# Minibinder design against Metallo-beta-lactamase-like C-terminal domain-containing protein

Target sequence: MLPGHRRPFHGLHTRAAELEDHHEQRCDLIRTACAVAPQTVADLVPVLFARKLDAHQMSFAFTETLAHVNRLVRRGELEPVLQDGFLAHRTSGSV

Starting binder: SKKALKKFKKDVKKLQKMVEDAEDNGADLKELQKIKKEAMKLLKQYAKLQQNGDFSDKEKKELYYGFRILGNLMYRLEILIDDNQ

Co-folded model of the target and the binder:
Amino acid sequence: MLPGHRRPFHGLHTRAAELEDHHEQRCDLIRTACAVAPQTVADLVPVLFARKLDAHQMSFAFTETLAHVNRLVRRGELEPVLQDGFLAHRTSGSV
Amino acid sequence: SKKALKKFKKDVKKLQKMVEDAEDNGADLKELQKIKKEAMKLLKQYAKLQQNGDFSDKEKKELYYGFRILGNLMYRLEILIDDNQ
């Protein structure tokens, strides 16, 4: 840790770190699923979220799933592949 | 209901045309956000059909196929939105 690194608000900094850990856990789930077989964004929703989502929960779940997929693509950790006319995602470097 | 599944499939195809037109003709951010609002409505329709539909196995596959198309369209739409920012 560099000298002088300080948390501006302990509670806020801790909460931000906790939220980032949840995002990385979801990214790990996506990378794992996409390493086994190509997955569309739709396929990844049930990977990340419990079954039987209502309309509001589905809106949230899909938006979060899409954000994680986009993040992983930008980081070069997922690559797009075309499978049966669908744009799917495969973990980069998987065989 | 079966009528609601047919309407969902038709509306997904309509959304597909809206996204394709936006890709081809270069929609501005305001139009892209309007298309996204329509996409979110269809996502909510999917959730309702998935939970409350009394569908055969074949109809469940048709519903999921539409969901996969919707997912692709929403992914493509986000790329267009990102390109406009």
């Amino acid at each position: 840790m560099l000298p002088g690194h300080r948390r501006p608000f302990h509670g806020l900094h801790t909460r931000a770190a906790e939220l980032e850990d949840h995002h990385e856990q979801r990214c790990d789930l996506i990378r794992t699923a996409c390493a086994v077989a190509p997955q569309t964004v739709a396929d990844l929703v049930p990977v990340l979220f419990a079954r039987k989502l209502d309309a509001h929960q589905m809106s949230f779940a899909f938006t979060e799933t899409l954000a994680h997929v986009n993040r992983l693509v930008r980081r070069g950790e997922l690559e797009p592949v075309l499978q049966d006319g669908f744009l799917a995602h495969r973990t980069s470097g998987s065989v | 209901s079966k009528k609601a599944l047919k309407k969902f499939k038709k509306d997904v195809k309509k959304l597909q045309k809206m996204v394709e037109d936006a890709e081809d003709n270069g929609a501005d951010l305001k139009e892209l956000q309007k298309i996204k609002k329509e996409a979110m409505k269809l996502l909510k329709q999917y959730a309702k059909l998935q939970q409350n539909g009394d569908f055969s196995d074949k109809e469940k596959k048709e519903l999921y196929y539409g969901f996969r198309i919707l997912g692709n369209l929403m992914y493509r739409l986000e790329i267009l939105i990102d390109d406009n920012q």

All structures and binding outcomes described here were computed, not measured in experiments.

## Y75I/D82Q

Versus the starting design, Y75I/D82Q was predicted to bind far worse. In binder helix 3, Tyr75 had rested against target Val41, Leu66, Leu87 and His89, and the smaller isoleucine no longer reached His89. Gln82 gave up the salt bridge from Asp82 to target Arg74, and binder Glu78 came away from target Leu66. Poorer packing, the missing charge pair or both could have been responsible.

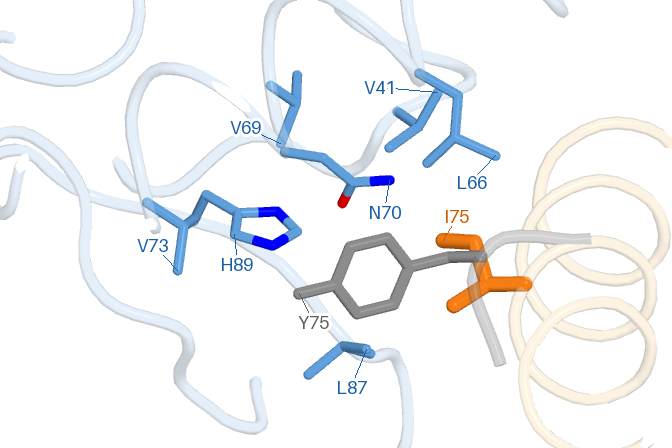
Y75I, with the old side chain in gray, the new one in orange, and target residues including Val41, Leu66, Leu87 and His89 in blue. Only one of the repeated predictions is pictured each time, with dashes for its possible hydrogen bonds; only those that persist from model to model count as bonds in the text.

## Y64P/I69F

Modelling placed Y64P/I69F far below the starting design. In binder helix 3, Pro64 lost the hydrogen bond that tyrosine had made to target Asp43, while Phe69 touched target Phe86 as isoleucine had. Binder Arg68 gained contact with target Ala42, but binder Asn72 stopped packing against target Leu87. Proline lacks a backbone amide hydrogen, so it may also have disturbed the helix.

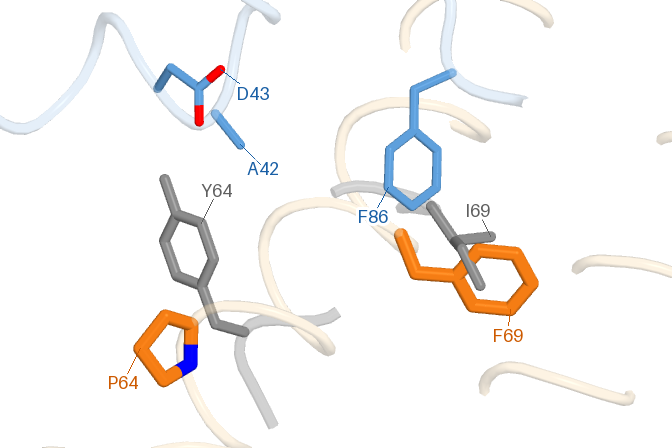
Y64P/I69F beside target Ala42, Asp43 and Phe86.

## K14A/Q51N/E78Q

Introduced into the binder, K14A/Q51N/E78Q improved the predicted affinity, and this mutant became the best design so far. In helix 2, the shorter Asn51 kept the hydrogen bond to the backbone of target Leu53 and lay against Lys52 instead of Asp54. In helix 3, Gln78 still touched target Leu66, where a neutral amide may suit a hydrophobic neighbour better than a charge does. Position 14, in helix 1, had no lasting target contact in either form. No single mutation could be credited.

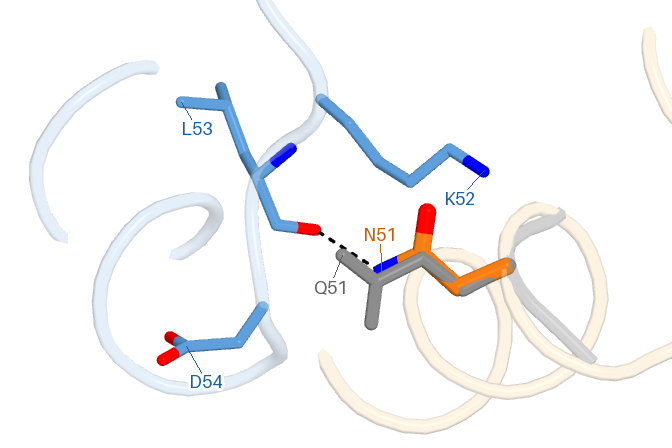
Q51N beside target Lys52, Leu53 and Asp54.

## S56T/Y64F

Compared with the best design so far, S56T/Y64F was expected to bind worse. Binder loop position 56 stayed clear of the target. In helix 3, Phe64 lacked the hydroxyl that had bonded to target Asp43 and only grazed that residue and Ala42. Binder Asn72 also lost its packing against target Leu87. The missing hydrogen bond was the likeliest cause, although the loop mutation was not tested separately.

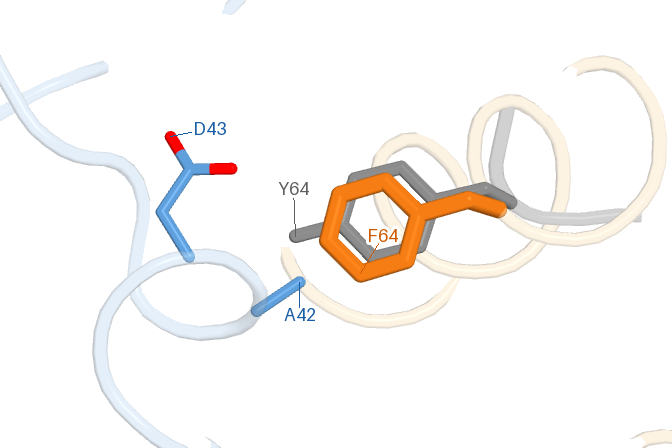
Y64F near target Ala42 and Asp43.

## M40H/M74L

The prediction put M40H/M74L above the best design so far, and both mutations were carried forward. In binder helix 2, His40 kept methionine's contact with target Ser59 and added a hydrogen bond to it, plausibly a better match for a small polar residue. In helix 3, Leu74 preserved the hydrophobic contact with target Phe62, although binder Phe67 no longer touched that ring. Either mutation, or both, could have supplied the gain.

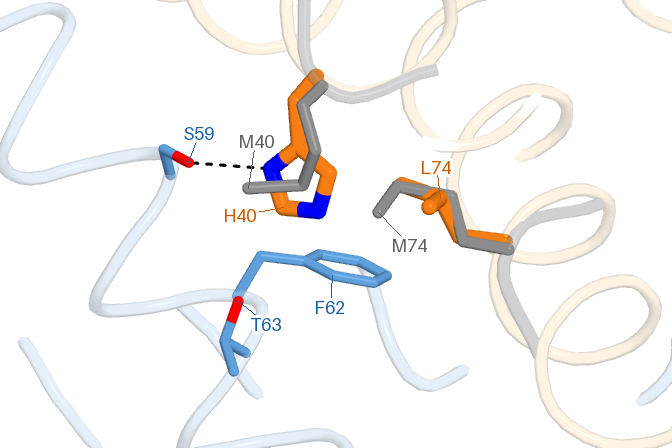
M40H/M74L with target Ser59, Phe62 and Thr63.

## L43F/R68L

With L43F/R68L in the binder, computed affinity was severely compromised. Leu43 in helix 2 had touched target Phe62, while Arg68 in helix 3 had formed a salt bridge with target Asp43 and leaned on Phe86. The mutant could not be placed reliably, so its contacts were unknown. Leucine cannot replace the charge pair, and the larger Phe43 may have added crowding.

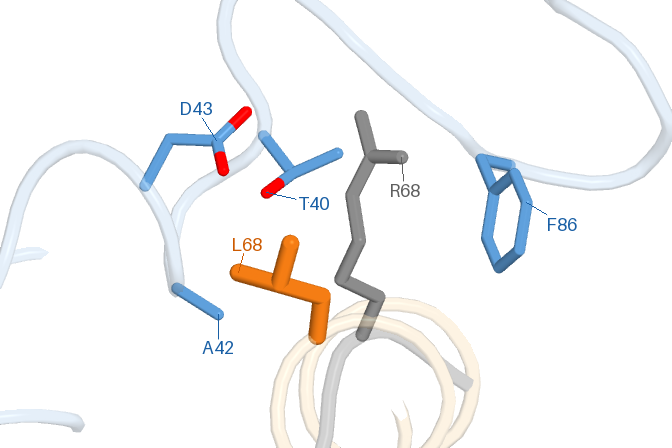
R68L near target Thr40, Ala42, Asp43 and Phe86.

## A39G/K44M/I69V

Versus the best design so far, A39G/K44M/I69V was predicted to bind about equally well, and it was not kept. In binder helix 2, position 39 remained out of contact, while Met44 retained target Ala55 and also reached Ser59. In helix 3, Val69 met target Phe86 as isoleucine had. These positions appeared to tolerate changes that preserved their packing, though opposing effects could have cancelled.

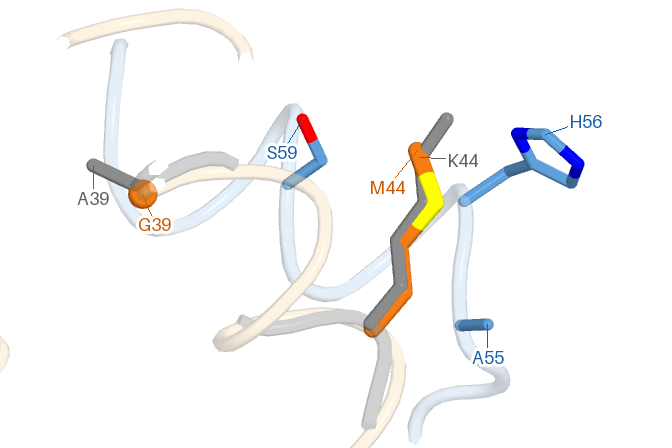
A39G/K44M with target Ala55, His56 and Ser59.

## K44S/G71R

Modelling ranked K44S/G71R far below the best design so far, and gave no dependable complex. Lys44 in binder helix 2 had touched target Ala55, which serine might not reach. Gly71 in helix 3 had just brushed target Ala42 and Phe62. A glycine facing the target can permit close approach, so a long, charged arginine may have held the surfaces apart.

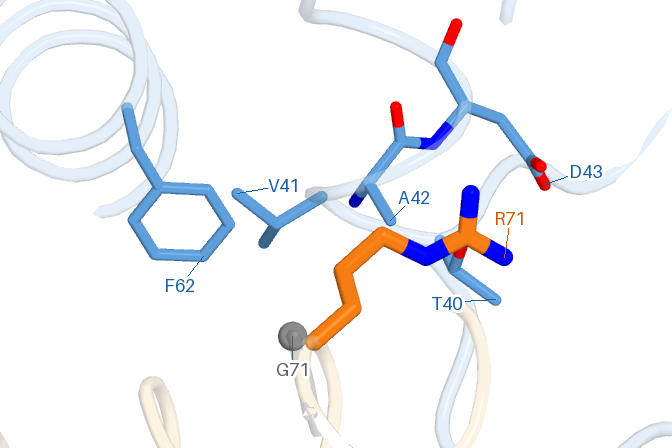
G71R laid onto the earlier design's pose, among target residues including Val41, Ala42 and Phe62.

## H40Y/K44Y/N72Y

Introducing H40Y/K44Y/N72Y sharply reduced the predicted affinity. In binder helix 2, Tyr40 still touched target Ser59 but bonded to Thr63 instead, and Tyr44 stayed against target Ala55. In helix 3, Tyr72 touched target Leu87 but lost asparagine's hydrogen bond to its backbone, along with the contact with Phe86.

Elsewhere, binder Ala47 replaced Lys48 against target Ala55, binder Phe67 moved from target Val45 to Phe62, and binder Asp82 regained its salt bridge to target Arg74. The bulky rings may have shifted the fit at the cost of well-placed hydrogen bonds.

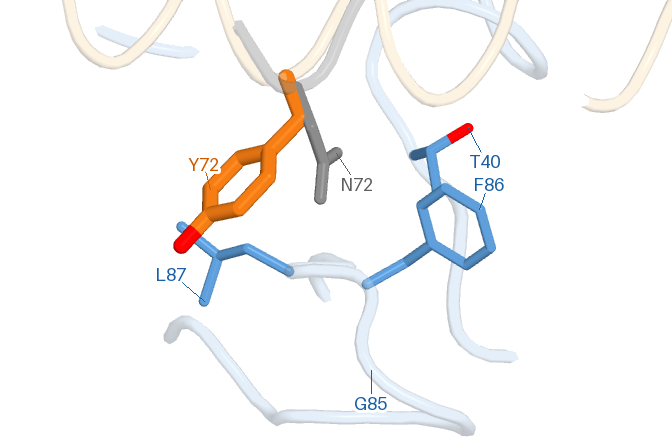
N72Y beside target Thr40, Gly85, Phe86 and Leu87.

## Y46K/F67I/L74M

Against the best design so far, Y46K/F67I/L74M was modelled as binding far worse, with an uncertain placement. Tyr46 in binder helix 2 and Phe67 in helix 3 had both met target Met58, and Phe67 had also covered target Ala42 and Val45. Removing both rings probably weakened this hydrophobic cluster. Position 74, which had faced target Phe62, simply returned to the methionine that earlier designs accommodated.

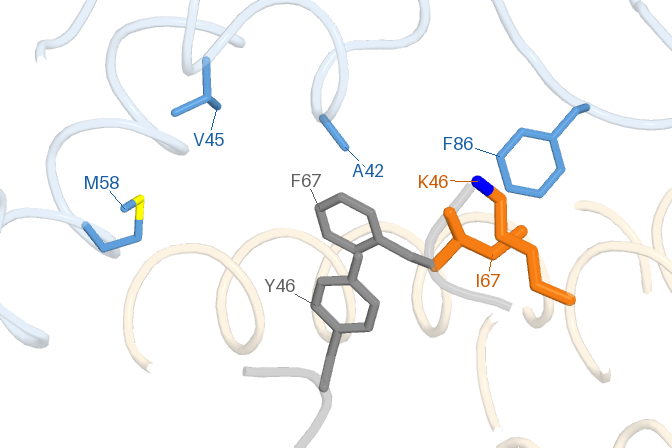
Y46K/F67I with target Ala42, Val45, Met58 and Phe86.

## N51K/Y75R

The calculation placed N51K/Y75R far beneath the best design so far. Lys51 in binder helix 2 lost the contact with target Lys52 and the bond to the Leu53 backbone, only skimming Asp54. Arg75 in helix 3 kept target Leu66 and Leu87, reached Val41, and hydrogen-bonded to Asn70 and His89. Binder Phe67 gained target Phe62, while binder Asn72 lost packing against target Leu87. The new bonds apparently could not offset the lost backbone bond, the cost of a charge among hydrophobic residues, or both.

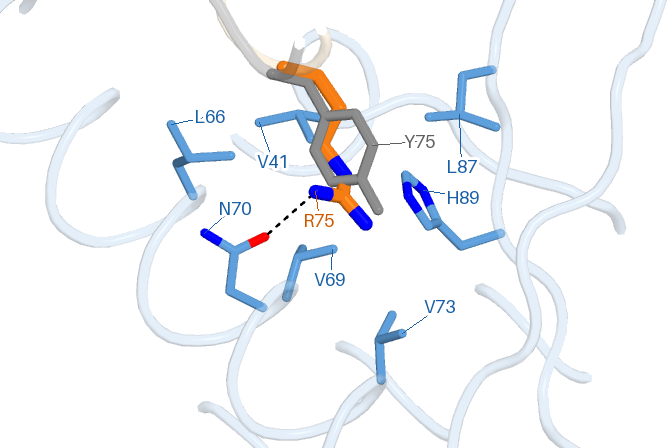
Y75R among target residues including Val41, Leu66, Asn70, Leu87 and His89.

## F67Q/L74V

Built into binder helix 3, F67Q/L74V gave a much lower expected affinity and no trustworthy arrangement on the target. Phe67 had covered target Ala42, Val45 and Met58, a nonpolar patch poorly suited to glutamine's amide. Valine is shorter than leucine and less favourable in helices, so it may also have weakened the contact with target Phe62.

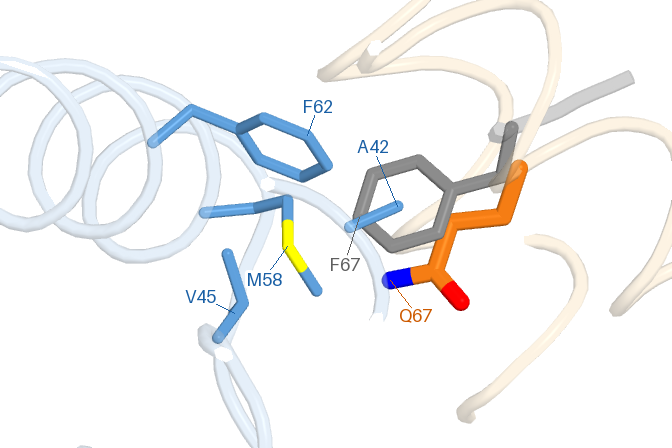
F67Q near target Ala42, Val45, Met58 and Phe62.

## L43F/A47K/I69A

Versus the best design so far, L43F/A47K/I69A was predicted to bind far worse, and its contacts could not be assigned. In binder helix 2, Leu43 had met target Phe62 and Ala47 had met target Met58. Larger side chains may not have fitted there. In helix 3, alanine removed most of the side chain with which Ile69 had reached target Phe86.

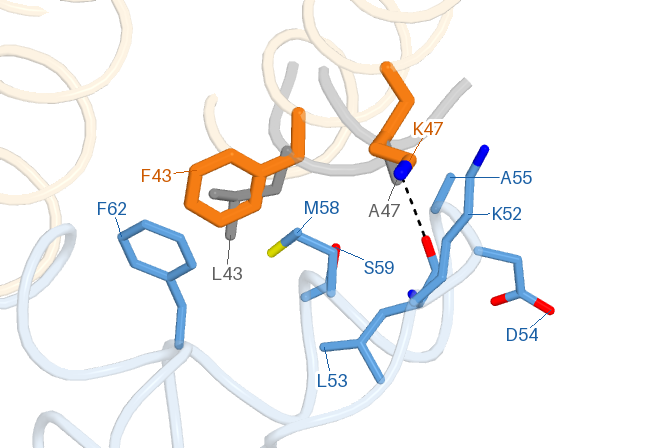
L43F/A47K with target residues including Ala55, Met58, Ser59 and Phe62.

## K48W/R68H/N72V

Modelling put K48W/R68H/N72V far below the best design so far. Trp48 in binder helix 2 lost lysine's contact with target Ala55. In helix 3, His68 touched target Ala42 and Phe86 but offered Asp43 a hydrogen bond in place of the salt bridge. Val72 stayed against target Phe86 and Leu87 without bonding to the backbone. Binder Phe67 and Asp82 regained target Phe62 and Arg74, respectively, but these gains seemed to matter less than the contacts given up.

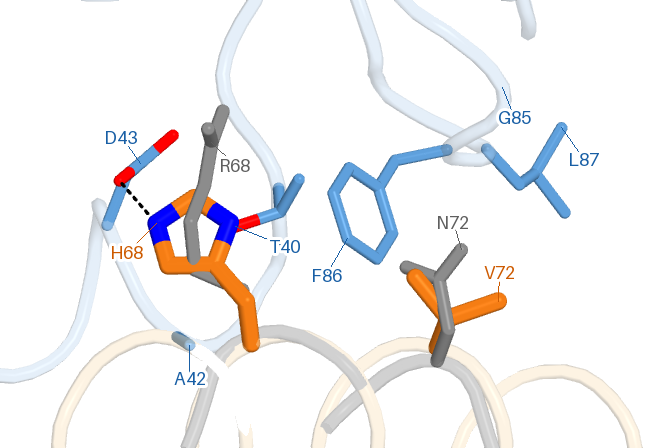
R68H/N72V beside target residues including Ala42, Asp43, Phe86 and Leu87.

## Q50Y/R68K/L74Y

Introduced together, Q50Y/R68K/L74Y greatly compromised the computed affinity. In binder helix 2, Tyr50 lost glutamine's faint contact with target Met58. In helix 3, Lys68 kept target Phe86 but made no salt bridge to Asp43, suggesting that arginine's reach and shape mattered as well as its charge. Tyr74 spread from target Phe62 onto Thr63 and Leu66.

Binder Asn51 gained a backbone hydrogen bond with target Lys52 and binder Phe67 reached target Phe62, but binder His40 lost its packing against target Ser59. The larger Tyr74 may have disturbed the fit.

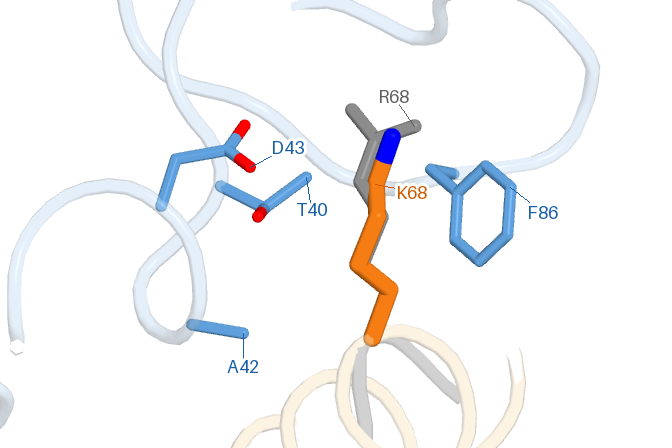
R68K beside target Thr40, Ala42, Asp43 and Phe86.

## R68E/Q78R/D82N

Relative to the best design so far, R68E/Q78R/D82N was expected to bind far worse, and no reliable complex emerged. All three sites lay in binder helix 3. Glutamate reversed the charge that had paired with target Asp43, probably turning attraction into repulsion. Arg78 introduced a charge where glutamine had touched target Leu66, while Asp82 had no stable contact to lose in this background.

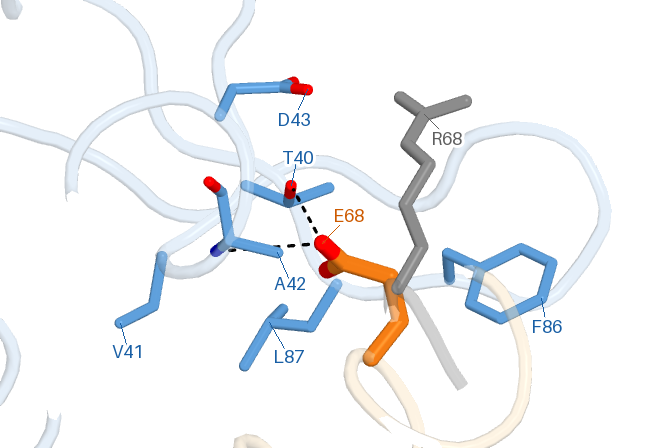
R68E near target residues including Ala42, Asp43 and Phe86.

## N51F/R68W

The prediction left N51F/R68W far below the best design so far, with its position on the target unresolved. Asn51 in binder helix 2 had bonded to the backbone of target Leu53, and Arg68 in helix 3 had paired with target Asp43. Neither aromatic replacement could reproduce the original interaction, so the mutant probably lost both polar anchors.

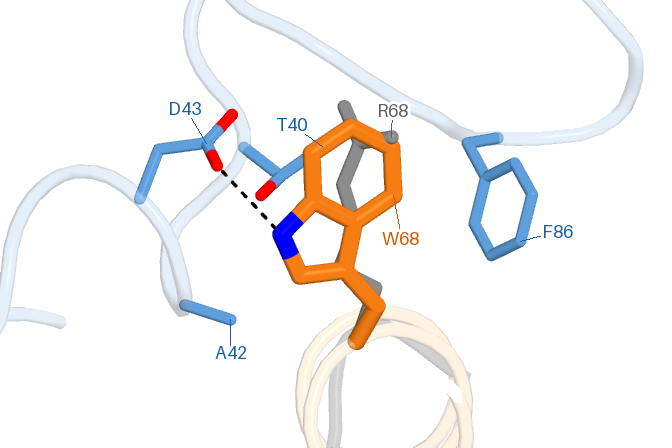
R68W with target Thr40, Ala42, Asp43 and Phe86.

## L43W/I69D/L74V

In the binder, L43W/I69D/L74V gave a far weaker modelled affinity and no credible placement. Leu43 in helix 2 and Leu74 in helix 3 had shared target Phe62, where tryptophan may have been too large and valine too short. Asp69, also in helix 3, put a negative charge where isoleucine had met the nonpolar ring of target Phe86.

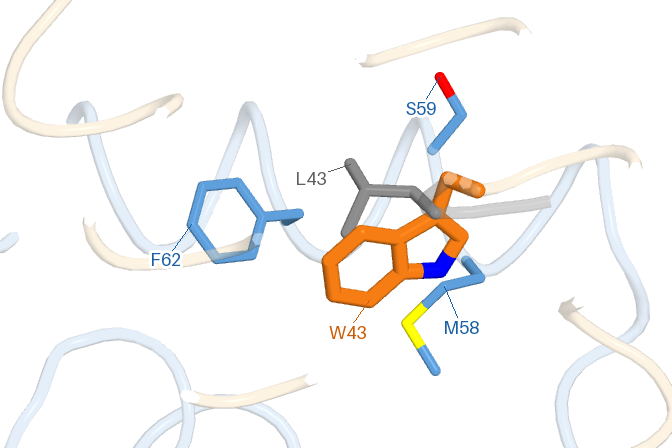
L43W laid onto the earlier design's pose, beside target Met58, Ser59 and Phe62.

## I69M/G71M

Versus the best design so far, I69M/G71M was predicted to bind far worse, and its binding geometry was uncertain. In binder helix 3, Met69 preserved the hydrophobic character of a position that had met target Phe86. Met71 added a long side chain where glycine had lightly touched target Ala42 and Phe62. As with G71R, crowding was a plausible cause, though neither mutation was tested alone.

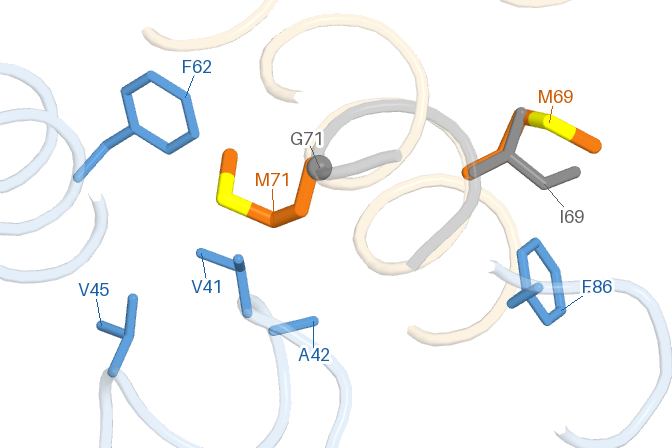
I69M/G71M among target Val41, Ala42, Val45, Phe62 and Phe86.

## The resulting design

The best design overall carried K14A/M40H/Q51N/M74L/E78Q. It was predicted to bind far better than the starting design, with a confidently modelled interface.

Final sequence: SKKALKKFKKDVKALQKMVEDAEDNGADLKELQKIKKEAHKLLKQYAKLQNNGDFSDKEKKELYYGFRILGNLLYRLQILIDDNQ

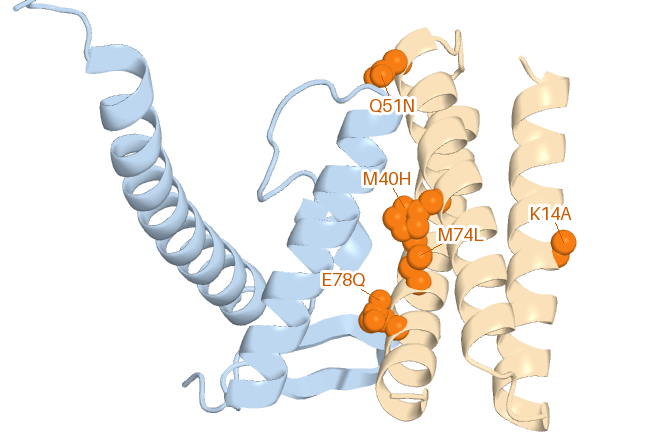
The whole final complex, with the target in pale blue, the binder in pale orange and the side chains that differ from the start as orange spheres.

## What the predictions favoured

The predictions favoured a closely fitted hydrophobic face on binder helices 2 and 3. Leu43 and Leu74 met target Phe62, while Tyr46, the small Ala47 and Phe67 gathered around target Met58. Binder Tyr65 and Ile69 lay against target Phe86, and the ring of binder Tyr75 covered target Leu66, Leu87 and His89, with the neutral Gln78 alongside.

Around that face, they favoured specific polar partners: binder Arg68 and Tyr64 for target Asp43, binder His40 for target Ser59, and the short amides of binder Asn51 and Asn72 for the target backbone at Leu53 and Leu87. Methionine at binder position 44 and valine at 69 appeared tolerable.

The predictions disfavoured mutants that replaced binder Arg68, even with lysine, enlarged Gly71, Ala47 or Leu43, or removed the rings at 46, 67 or 75. Extra contacts did not rescue mutants that lost the bonds to the target backbone. Because every mutant combined mutations, these preferences for individual positions remained inferences.